# Tuning a nanobody against Streptomyces plastocyanin

The target is plastocyanin from Streptomyces: MANLAISITLGGFSPAEAITSAGSVVTWTNKDDPAAQSTHTTTSDDGIWDSGPLNAGNAFTHPFPDPGDFPYHCAIHPIETGIVKVFFPSKD

The starting nanobody, numbered sequentially like the target: QVQLQESGGGLVQPGGSLRLSCAASGSVSNINTMGWYRQDPGKGRELVALIFSSGKKNYAGSVKGRFTISRDNAKNTVYLEMSSLKPEDTAVYYCNAEIAITRYYAEEFWGQGTQVTVSS

Computed backbone of the complex, before any changes:
């Protein structure tokens, strides 16, 4: 099972365009400076998930069992946007 | 495919010092961050320190001024120099690395942990 990592900083989501296969999980981790006490969210544009506030070092994991395009944003900093693109696993 | 191996933990008296090391091996390329988290039994992991590929360093407020993170890029190794240790620093310390596999896909890897115990 793949576990795609997305980091959240003041620069936004990295990778902002993330690509994985169906059946993967995605983990967002807030990697901002803990001394700045910055808070972010990962919030589906389509209402599929919402981490709520993530303080520095906190993480949120969401499964993506089905293919599709899943745009999202930070509810606290709406300019921070991203998309998870989920494809069927290719035949090896 | 990537393995992280911590070392340097142990038992130390309050006020003492330890140096933790974590070496990344395997198919390592484009390491975005390396860092240290710690965990007491029954609690979630707390971020202690991160070092970015740019050289930027972030520290938890509770360790700032006492701990120093550094990185040897040639060896894919991160260090945590811990000084003025307190009983509250007692925890299992876990190494973490985030590796960019492609521009669209990254993964995080974790070590098995090393115990640090600060006790009289």
């Amino acid at each position: 099972m793949a576990n795609l990592a997305i980091s959240i900083t003041l620069g936004g989501f990295s990778p902002a365009e993330a690509i994985t296969s169906a059946g993967s999980v995605v983990t967002w981790t807030n990697k901002d400076d803990p001394a700045a006490q910055s808070t972010h969210t990962t919030t589906s544009d389509d209402g599929i998930w919402d981490s709520g506030p993530l303080n520095a070092g906190n993480a949120f994991t969401h499964p993506f069992p089905d293919p599709g395009d899943f745009p999202y944003h930070c509810a606290i900093h709406p300019i921070e946007t991203g998309i998870v693109k989920v494809f069927f696993p290719s035949k090896d | 495919q990537v393995q992280l191996q911590e070392s340097g933990g142990g038992l130390v008296q309050p006020g003492g010092s330890l140096r933790l090391s974590c070496a990344a091996s395997g198919s390592v390329s484009n390491i975005n961050t390396m860092g240290w988290y710690r965990q007491d039994p029954g609690k979630g992991r707390e971020l202690v320190a991160l070092i970015f590929s740019s050289g930027k360093k972030n520290y938890a407020g509770s360790v700032k001024g006492r701990f120093t993170i550094s990185r040897d890029n040639a060896k894919n190794t991160v260090y945590l120099e811990m000084s003025s240790l307190k009983p509250e620093d007692t925890a299992v310390y876990y190494c973490n690395a985030e590796i960019a596999i492609t521009r669209y896909y990254a993964e995080e890897f974790w070590g098995q942990g090393t115990q640090v115990t600060v006790s009289s």

All structures and outcomes here are computed predictions, not laboratory measurements.

## 1. Positions 103 and 108

The binder's CDR3 gets glutamate in place of Arg103, which grazes target Pro15 and Glu17, and aspartate in place of Glu108, which meets target Ala5 and forms a salt bridge with Lys31. Predicted binding is about the same, so the starting design remains the parent. The shorter Asp108 loses the bridge, suggesting it is dispensable.

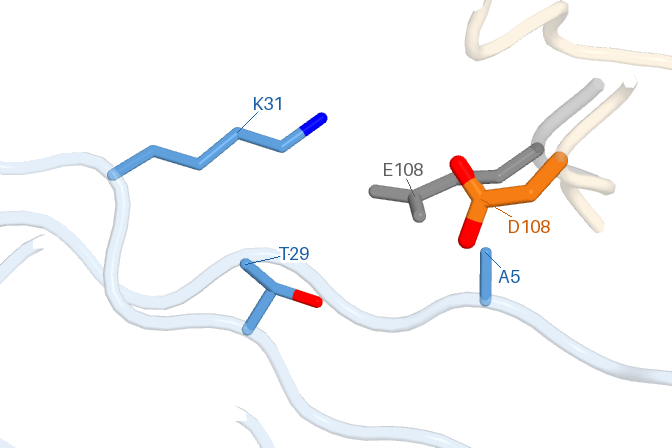
Aspartate in place of Glu108 near target Ala5, Thr29 and Lys31, with the old side chain gray, the new orange and the target blue. Throughout, dashed lines are the polar contacts of just the one model drawn; the discussion ignores those that don't recur across predictions.

## 2. Positions 50 and 106

Threonine goes in place of CDR2's Leu50, which rests against target Lys31, and valine in place of CDR3's Ala106, whose backbone hydrogen-bonds to target Ala5. Predicted binding is far weaker. No reliable bound arrangement emerges, so the cause is unclear.

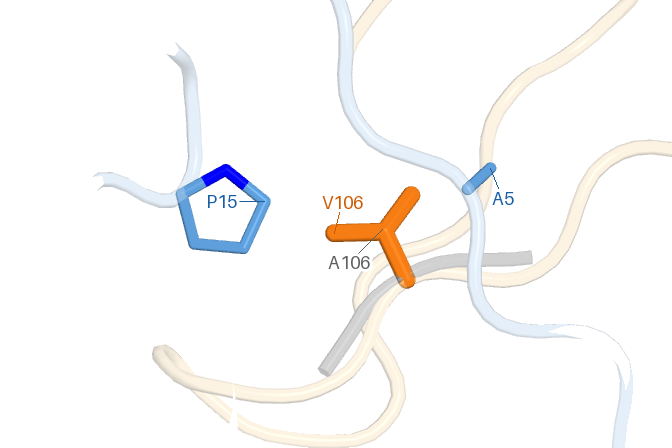
Valine in place of Ala106, beside target Ala5 and Pro15.

## 3. Positions 106 and 107

This variant has asparagine in place of Ala106, the backbone partner of target Ala5, and leucine in place of Glu107, which skims target Asn3 and Ala5. Predicted binding is stronger, making this the parent.

Asn106 keeps the backbone bond and also nestles against Ala5, while Leu107 reaches target Ala2. A snugger fit along this stretch may outweigh the loss of binder Glu108's salt bridge.

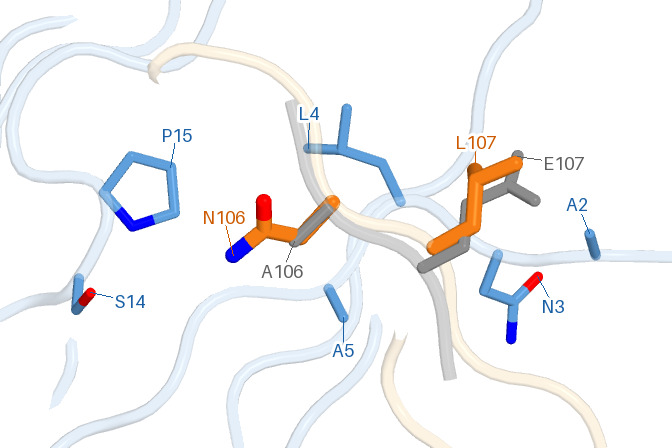
Asparagine in place of Ala106 and leucine in place of Glu107, along target Ala2 to Ala5, Ser14 and Pro15.

## 4. Positions 50 and 59

CDR2 takes isoleucine in place of Leu50, against target Lys31, and lysine in place of Tyr59, which brushes target Asp33 and Pro34. The result is weaker predicted binding. Ile50 still meets Lys31, but framework Leu47 trades target Gly57 for Lys31, hinting at a less favorable seating.

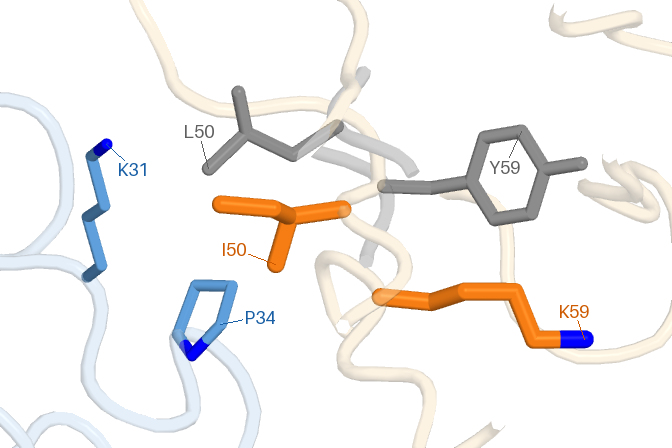
Isoleucine in place of Leu50 and lysine in place of Tyr59, with target Lys31 and Pro34.

## 5. Positions 33, 56 and 104

Aspartate comes in place of CDR1's Thr33, which hydrogen-bonds to target Lys31, and glycine in place of Lys56, which has no lasting contact. Histidine goes in place of Tyr104, which lies against target Glu17 and Ile19. Predicted binding is stronger, and all three changes carry forward.

Binder Asp33 forms a salt bridge with Lys31, supplying a complementary charge. His104 adds a hydrogen bond to Glu17's backbone, and binder Asn58 gains one to target Asp32's. Any of these could contribute.

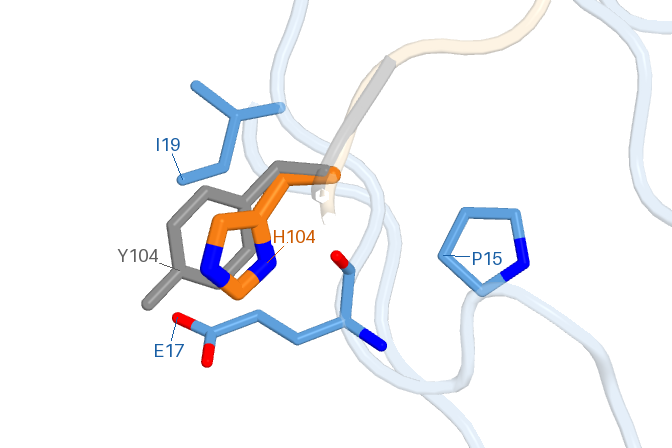
Histidine in place of Tyr104, near target Pro15, Glu17 and Ile19.

## 6. Positions 52, 58 and 108

Here the binder has tryptophan in place of Phe52, against target Lys31; arginine in place of Asn58, bonded to the backbone of target Lys31 and Asp32; and glutamine in place of Glu108, bonded to target Asn3 and Thr27. Predicted binding turns much weaker. Trp52 and Gln108 keep those interactions, so Arg58's missing hydrogen bonds are a plausible cause.

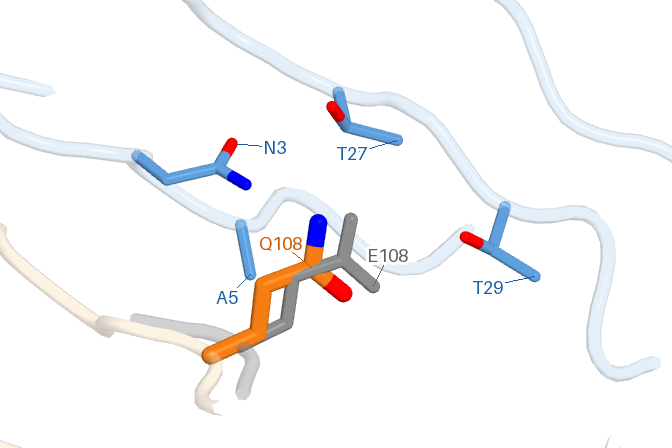
Glutamine in place of Glu108, among target Asn3, Ala5, Thr27 and Thr29.

## 7. Positions 33 and 106

Threonine returns in place of binder Asp33, the charge partner of target Lys31, and alanine in place of Asn106, which hugs target Ala5. This makes predicted binding far weaker. The salt bridge reverts to a hydrogen bond and position 106 keeps only its backbone link, suggesting that at least one of these side chains matters greatly.

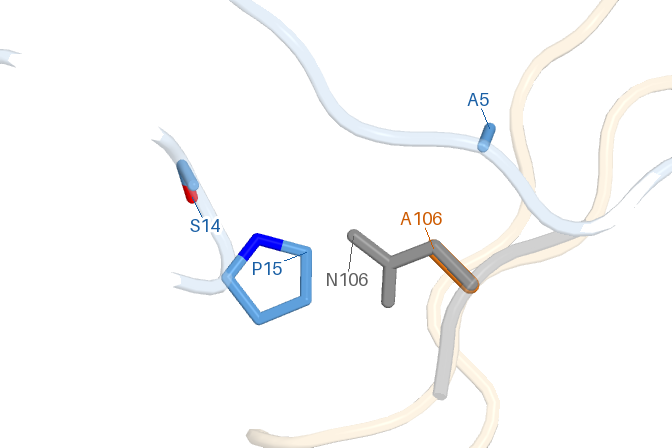
Alanine in place of Asn106, near target Ala5, Ser14 and Pro15.

## 8. Positions 104 and 109

The changes are asparagine in place of His104, bonded to the backbone of target Glu17 and Ile19, and tyrosine in place of Phe109, which touches target Ala2. With stronger predicted binding, this variant becomes the parent. Asn104 preserves the hydrogen bonds and Tyr109 still touches Ala2, so the contacts leave the gain unexplained.

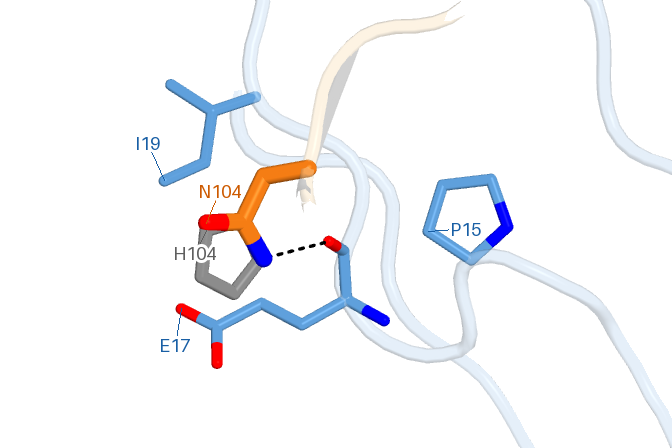
Asparagine in place of His104, beside target Pro15, Glu17 and Ile19.

## 9. Positions 104 and 107

Tyrosine goes in place of Asn104, bonded to target Glu17 and Ile19, and glutamate in place of Leu107, against target Ala2. Predicted binding is weaker. The Glu17 bond and the leucine's nonpolar contact both vanish, as does binder Glu108's bond to target Thr27; each may cost something.

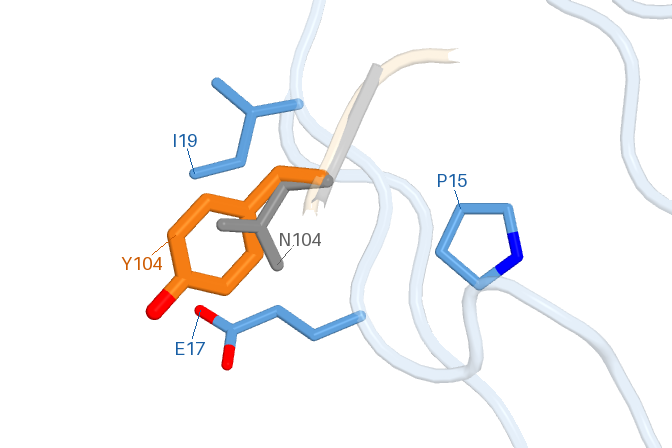
Tyrosine in place of Asn104, near target Pro15, Glu17 and Ile19.

## 10. Positions 59 and 109

The binder receives glutamine in place of Tyr59, which grazes target Pro34, and glutamate in place of Tyr109, against target Ala2. Much weaker predicted binding follows. Glu109 has no stable contact, perhaps because a charge suits alanine's methyl group poorly. Binder Phe52 also lets go of target Lys31.

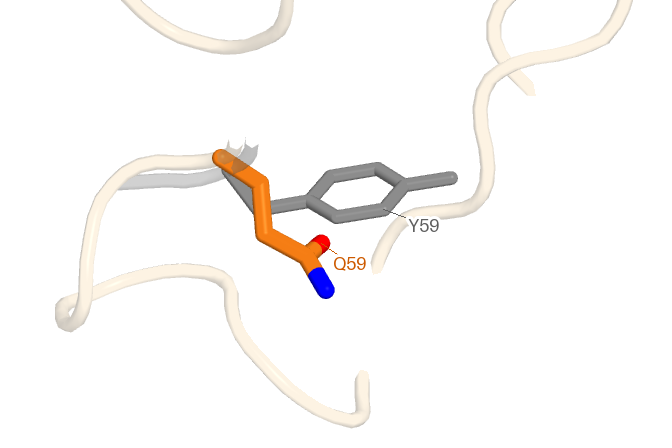
Glutamine in place of Tyr59, with no target residue close enough to draw.

## 11. Positions 59 and 105

Arginine stands in place of Tyr59, at the fringe of target Pro34, and leucine in place of Tyr105, against target Leu4. Predicted binding comes out weaker. Both contacts persist, and beyond binder Glu108 losing its bond to target Thr27, little explains the drop.

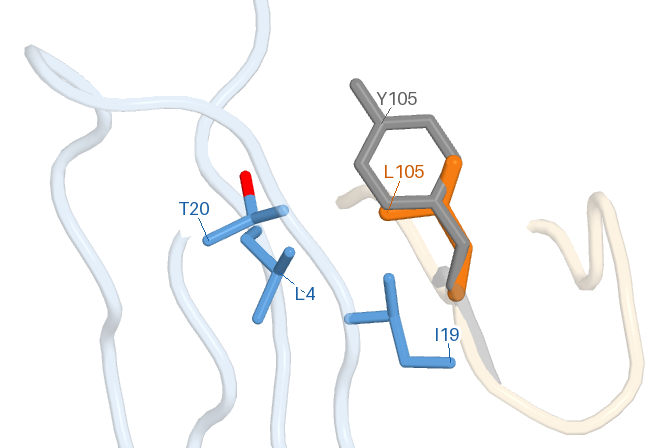
Leucine in place of Tyr105, near target Leu4, Ile19 and Thr20.

## 12. Positions 58, 106 and 109

Phenylalanine goes in place of Asn58, bonded to target Lys31 and Asp32; tryptophan in place of Asn106, on target Ala5; and phenylalanine in place of Tyr109, on target Ala2. Predicted binding is far weaker.

Trp106 additionally reaches target Ser14 and Pro15, but Phe58 cannot make asparagine's hydrogen bonds, and binder Leu107 and Phe109 both leave Ala2. The added surface apparently fails to compensate.

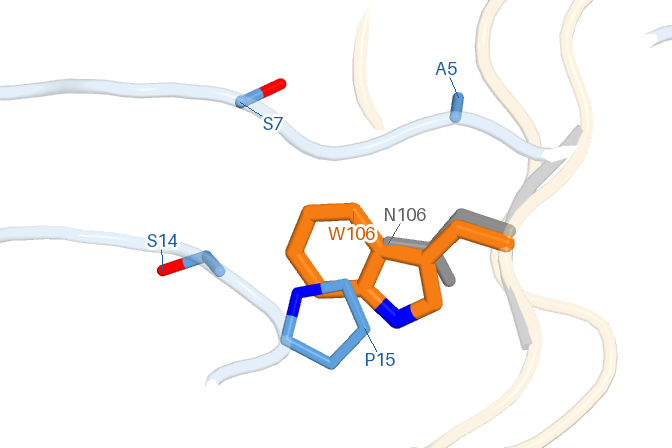
Tryptophan in place of Asn106, among target Ala5, Ser7, Ser14 and Pro15.

## 13. Positions 33, 103 and 106

This binder carries glutamate in place of Asp33, paired with target Lys31; glutamate in place of Arg103, skimming target Pro15; and alanine in place of Asn106, on target Ala5. Predicted binding ends up much weaker. The salt bridge survives, but binder Glu33 and Leu50 no longer press against Lys31, and Ala106 fits Ala5 less closely. Charge alone seems insufficient.

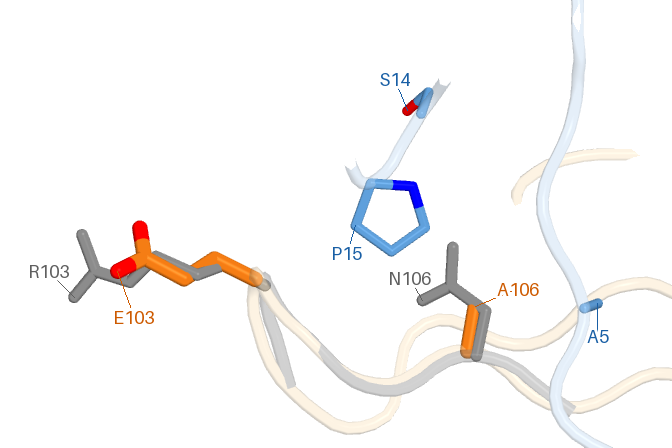
Alanine in place of Asn106 and glutamate in place of Arg103, with target Ala5, Ser14 and Pro15.

## 14. Positions 33, 104 and 106

Threonine in place of binder Asp33, tyrosine in place of Asn104 and alanine in place of Asn106 restore starting residues opposite target Lys31, Glu17 and Ala5, respectively. The variant's predicted binding is far weaker. Consistent with variant 7, the salt bridge and the close fit on Ala5 disappear, now along with the Glu17 bond.

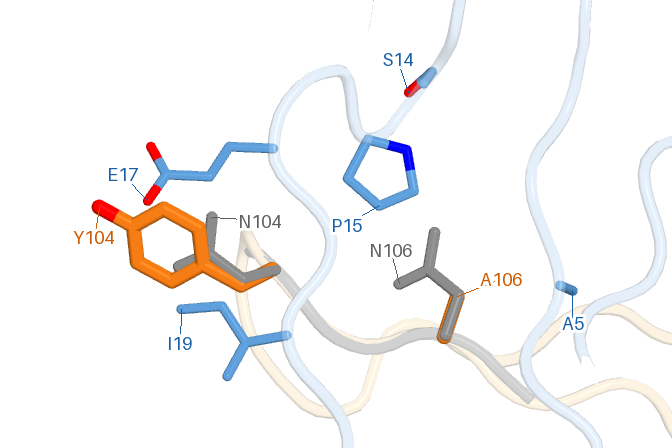
Tyrosine in place of Asn104 and alanine in place of Asn106, near target Ala5, Ser14, Pro15, Glu17 and Ile19.

## 15. Positions 99, 102 and 104

CDR3 gets valine in place of Ile99 and serine in place of Thr102, neither in steady contact, plus histidine in place of Asn104, bonded to target Glu17 and Ile19. Predicted binding is essentially unchanged, and the parent stays. His104 makes the same hydrogen bonds, so either polar residue seems to serve.

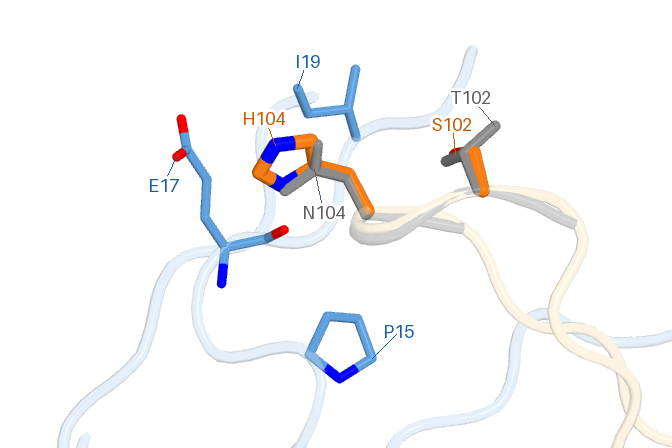
Histidine in place of Asn104 and serine in place of Thr102, with target Pro15, Glu17 and Ile19.

## 16. Positions 33, 98 and 104

Asparagine goes in place of binder Asp33 and aspartate in place of Glu98, both salt-bridged to target Lys31, with glycine in place of Asn104, bonded to target Glu17 and Ile19. Predicted binding becomes far weaker. Asn33 is neutral and Asp98 presumably too short, leaving Lys31 without a salt bridge. Gly104 retains only the backbone bond to Ile19.

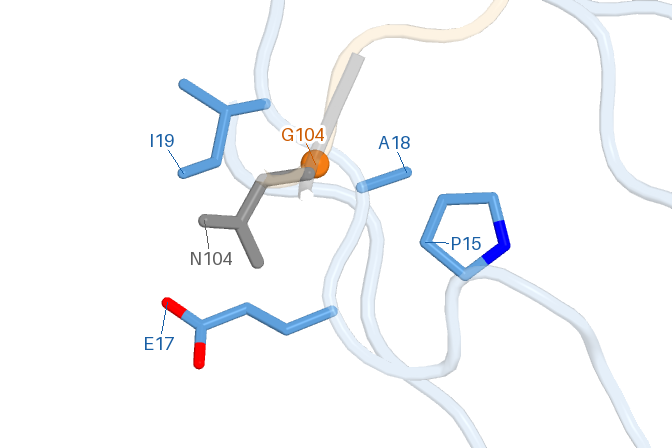
Glycine in place of Asn104, near target Pro15, Glu17, Ala18 and Ile19.

## 17. Positions 52 and 59

CDR2 has leucine in place of Phe52, against target Lys31, and serine in place of Tyr59, grazing target Pro34. The prediction is for much weaker binding. Leu52 loses contact, possibly because a flat ring covers lysine's hydrocarbon stem better, though Ser59 may share the blame.

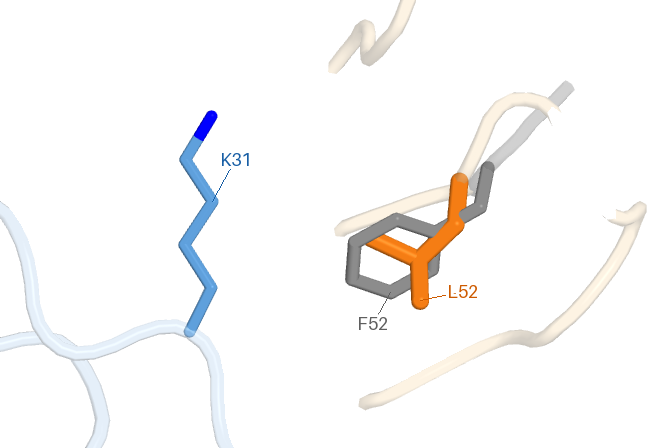
Leucine in place of Phe52, beside target Lys31.

## 18. Positions 98 and 108

Asparagine comes in place of Glu98, which engages target Ala5, Ser7 and Lys31, and valine in place of Glu108, bonded to target Asn3 and Thr27. Predicted binding is far weaker. Short, neutral Asn98 only brushes its partners, while Val108 keeps the Asn3 backbone bond but loses Thr27. The missing polar interactions probably explain the decline.

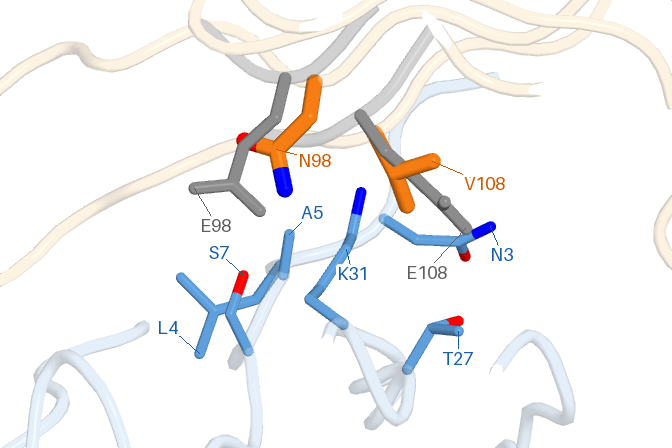
Asparagine in place of Glu98 and valine in place of Glu108, with target Asn3, Leu4, Ala5, Ser7, Thr27 and Lys31.

## 19. Positions 59, 107 and 109

Histidine goes in place of Tyr59, near target Pro34, with arginine in place of Leu107 and histidine in place of Tyr109, both against target Ala2. Predicted binding proves much weaker. Arg107 merely skims the surface, His109 loses contact, and binder Glu108 releases target Asn3 and Thr27. This end of CDR3 may need greasier side chains to stay seated.

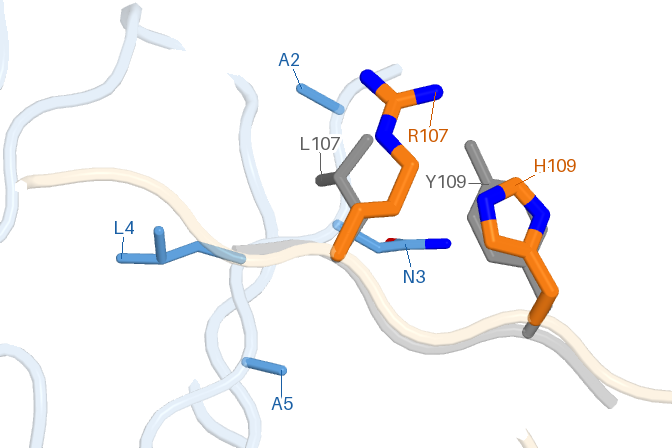
Arginine in place of Leu107 and histidine in place of Tyr109, along target Ala2 to Ala5.

## What this target wants from a binder

Variant 8 is the best overall, with far stronger predicted binding than the start and a confidently modelled interface. It carries Asp33, Gly56, Asn104, Asn106, Leu107 and Tyr109.

Its sequence: QVQLQESGGGLVQPGGSLRLSCAASGSVSNINDMGWYRQDPGKGRELVALIFSSGGKNYAGSVKGRFTISRDNAKNTVYLEMSSLKPEDTAVYYCNAEIAITRNYNLEYWGQGTQVTVSS

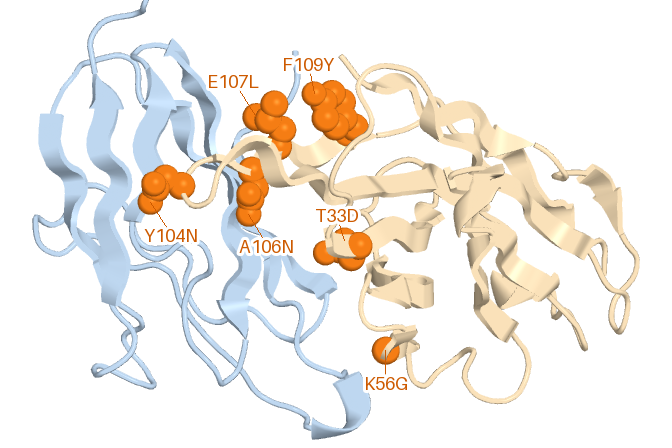
The final complex, with the target pale blue, the binder pale orange and changed side chains as orange spheres.

The predictions favor surrounding target Lys31, with binder Asp33 and Glu98 pairing with its charge and Leu50 and Phe52 providing nonpolar cover. Nearby, the small amide of binder Asn58 bonds to the target's backbone, and framework Leu47 rests on target Pro34 and Gly57.

In CDR3, they favor backbone bonds from positions 104, 106 and 108 to target Ile19, Ala5 and Asn3. The preferred side chains are asparagine or histidine at 104, asparagine at 106, tyrosine at 105 against target Leu4, glutamate at 108 reaching target Thr27, and Leu107 and Tyr109 over target Ala2.

Changes came in groups, so individual effects remain inferences. Still, the predictions argue against neutralizing binder positions 33 or 98, bulk at 58, alanine at 106 and charge at 107 or 109. Every variant replacing the binder's Tyr59 also has weaker predicted binding, despite that residue's marginal contact.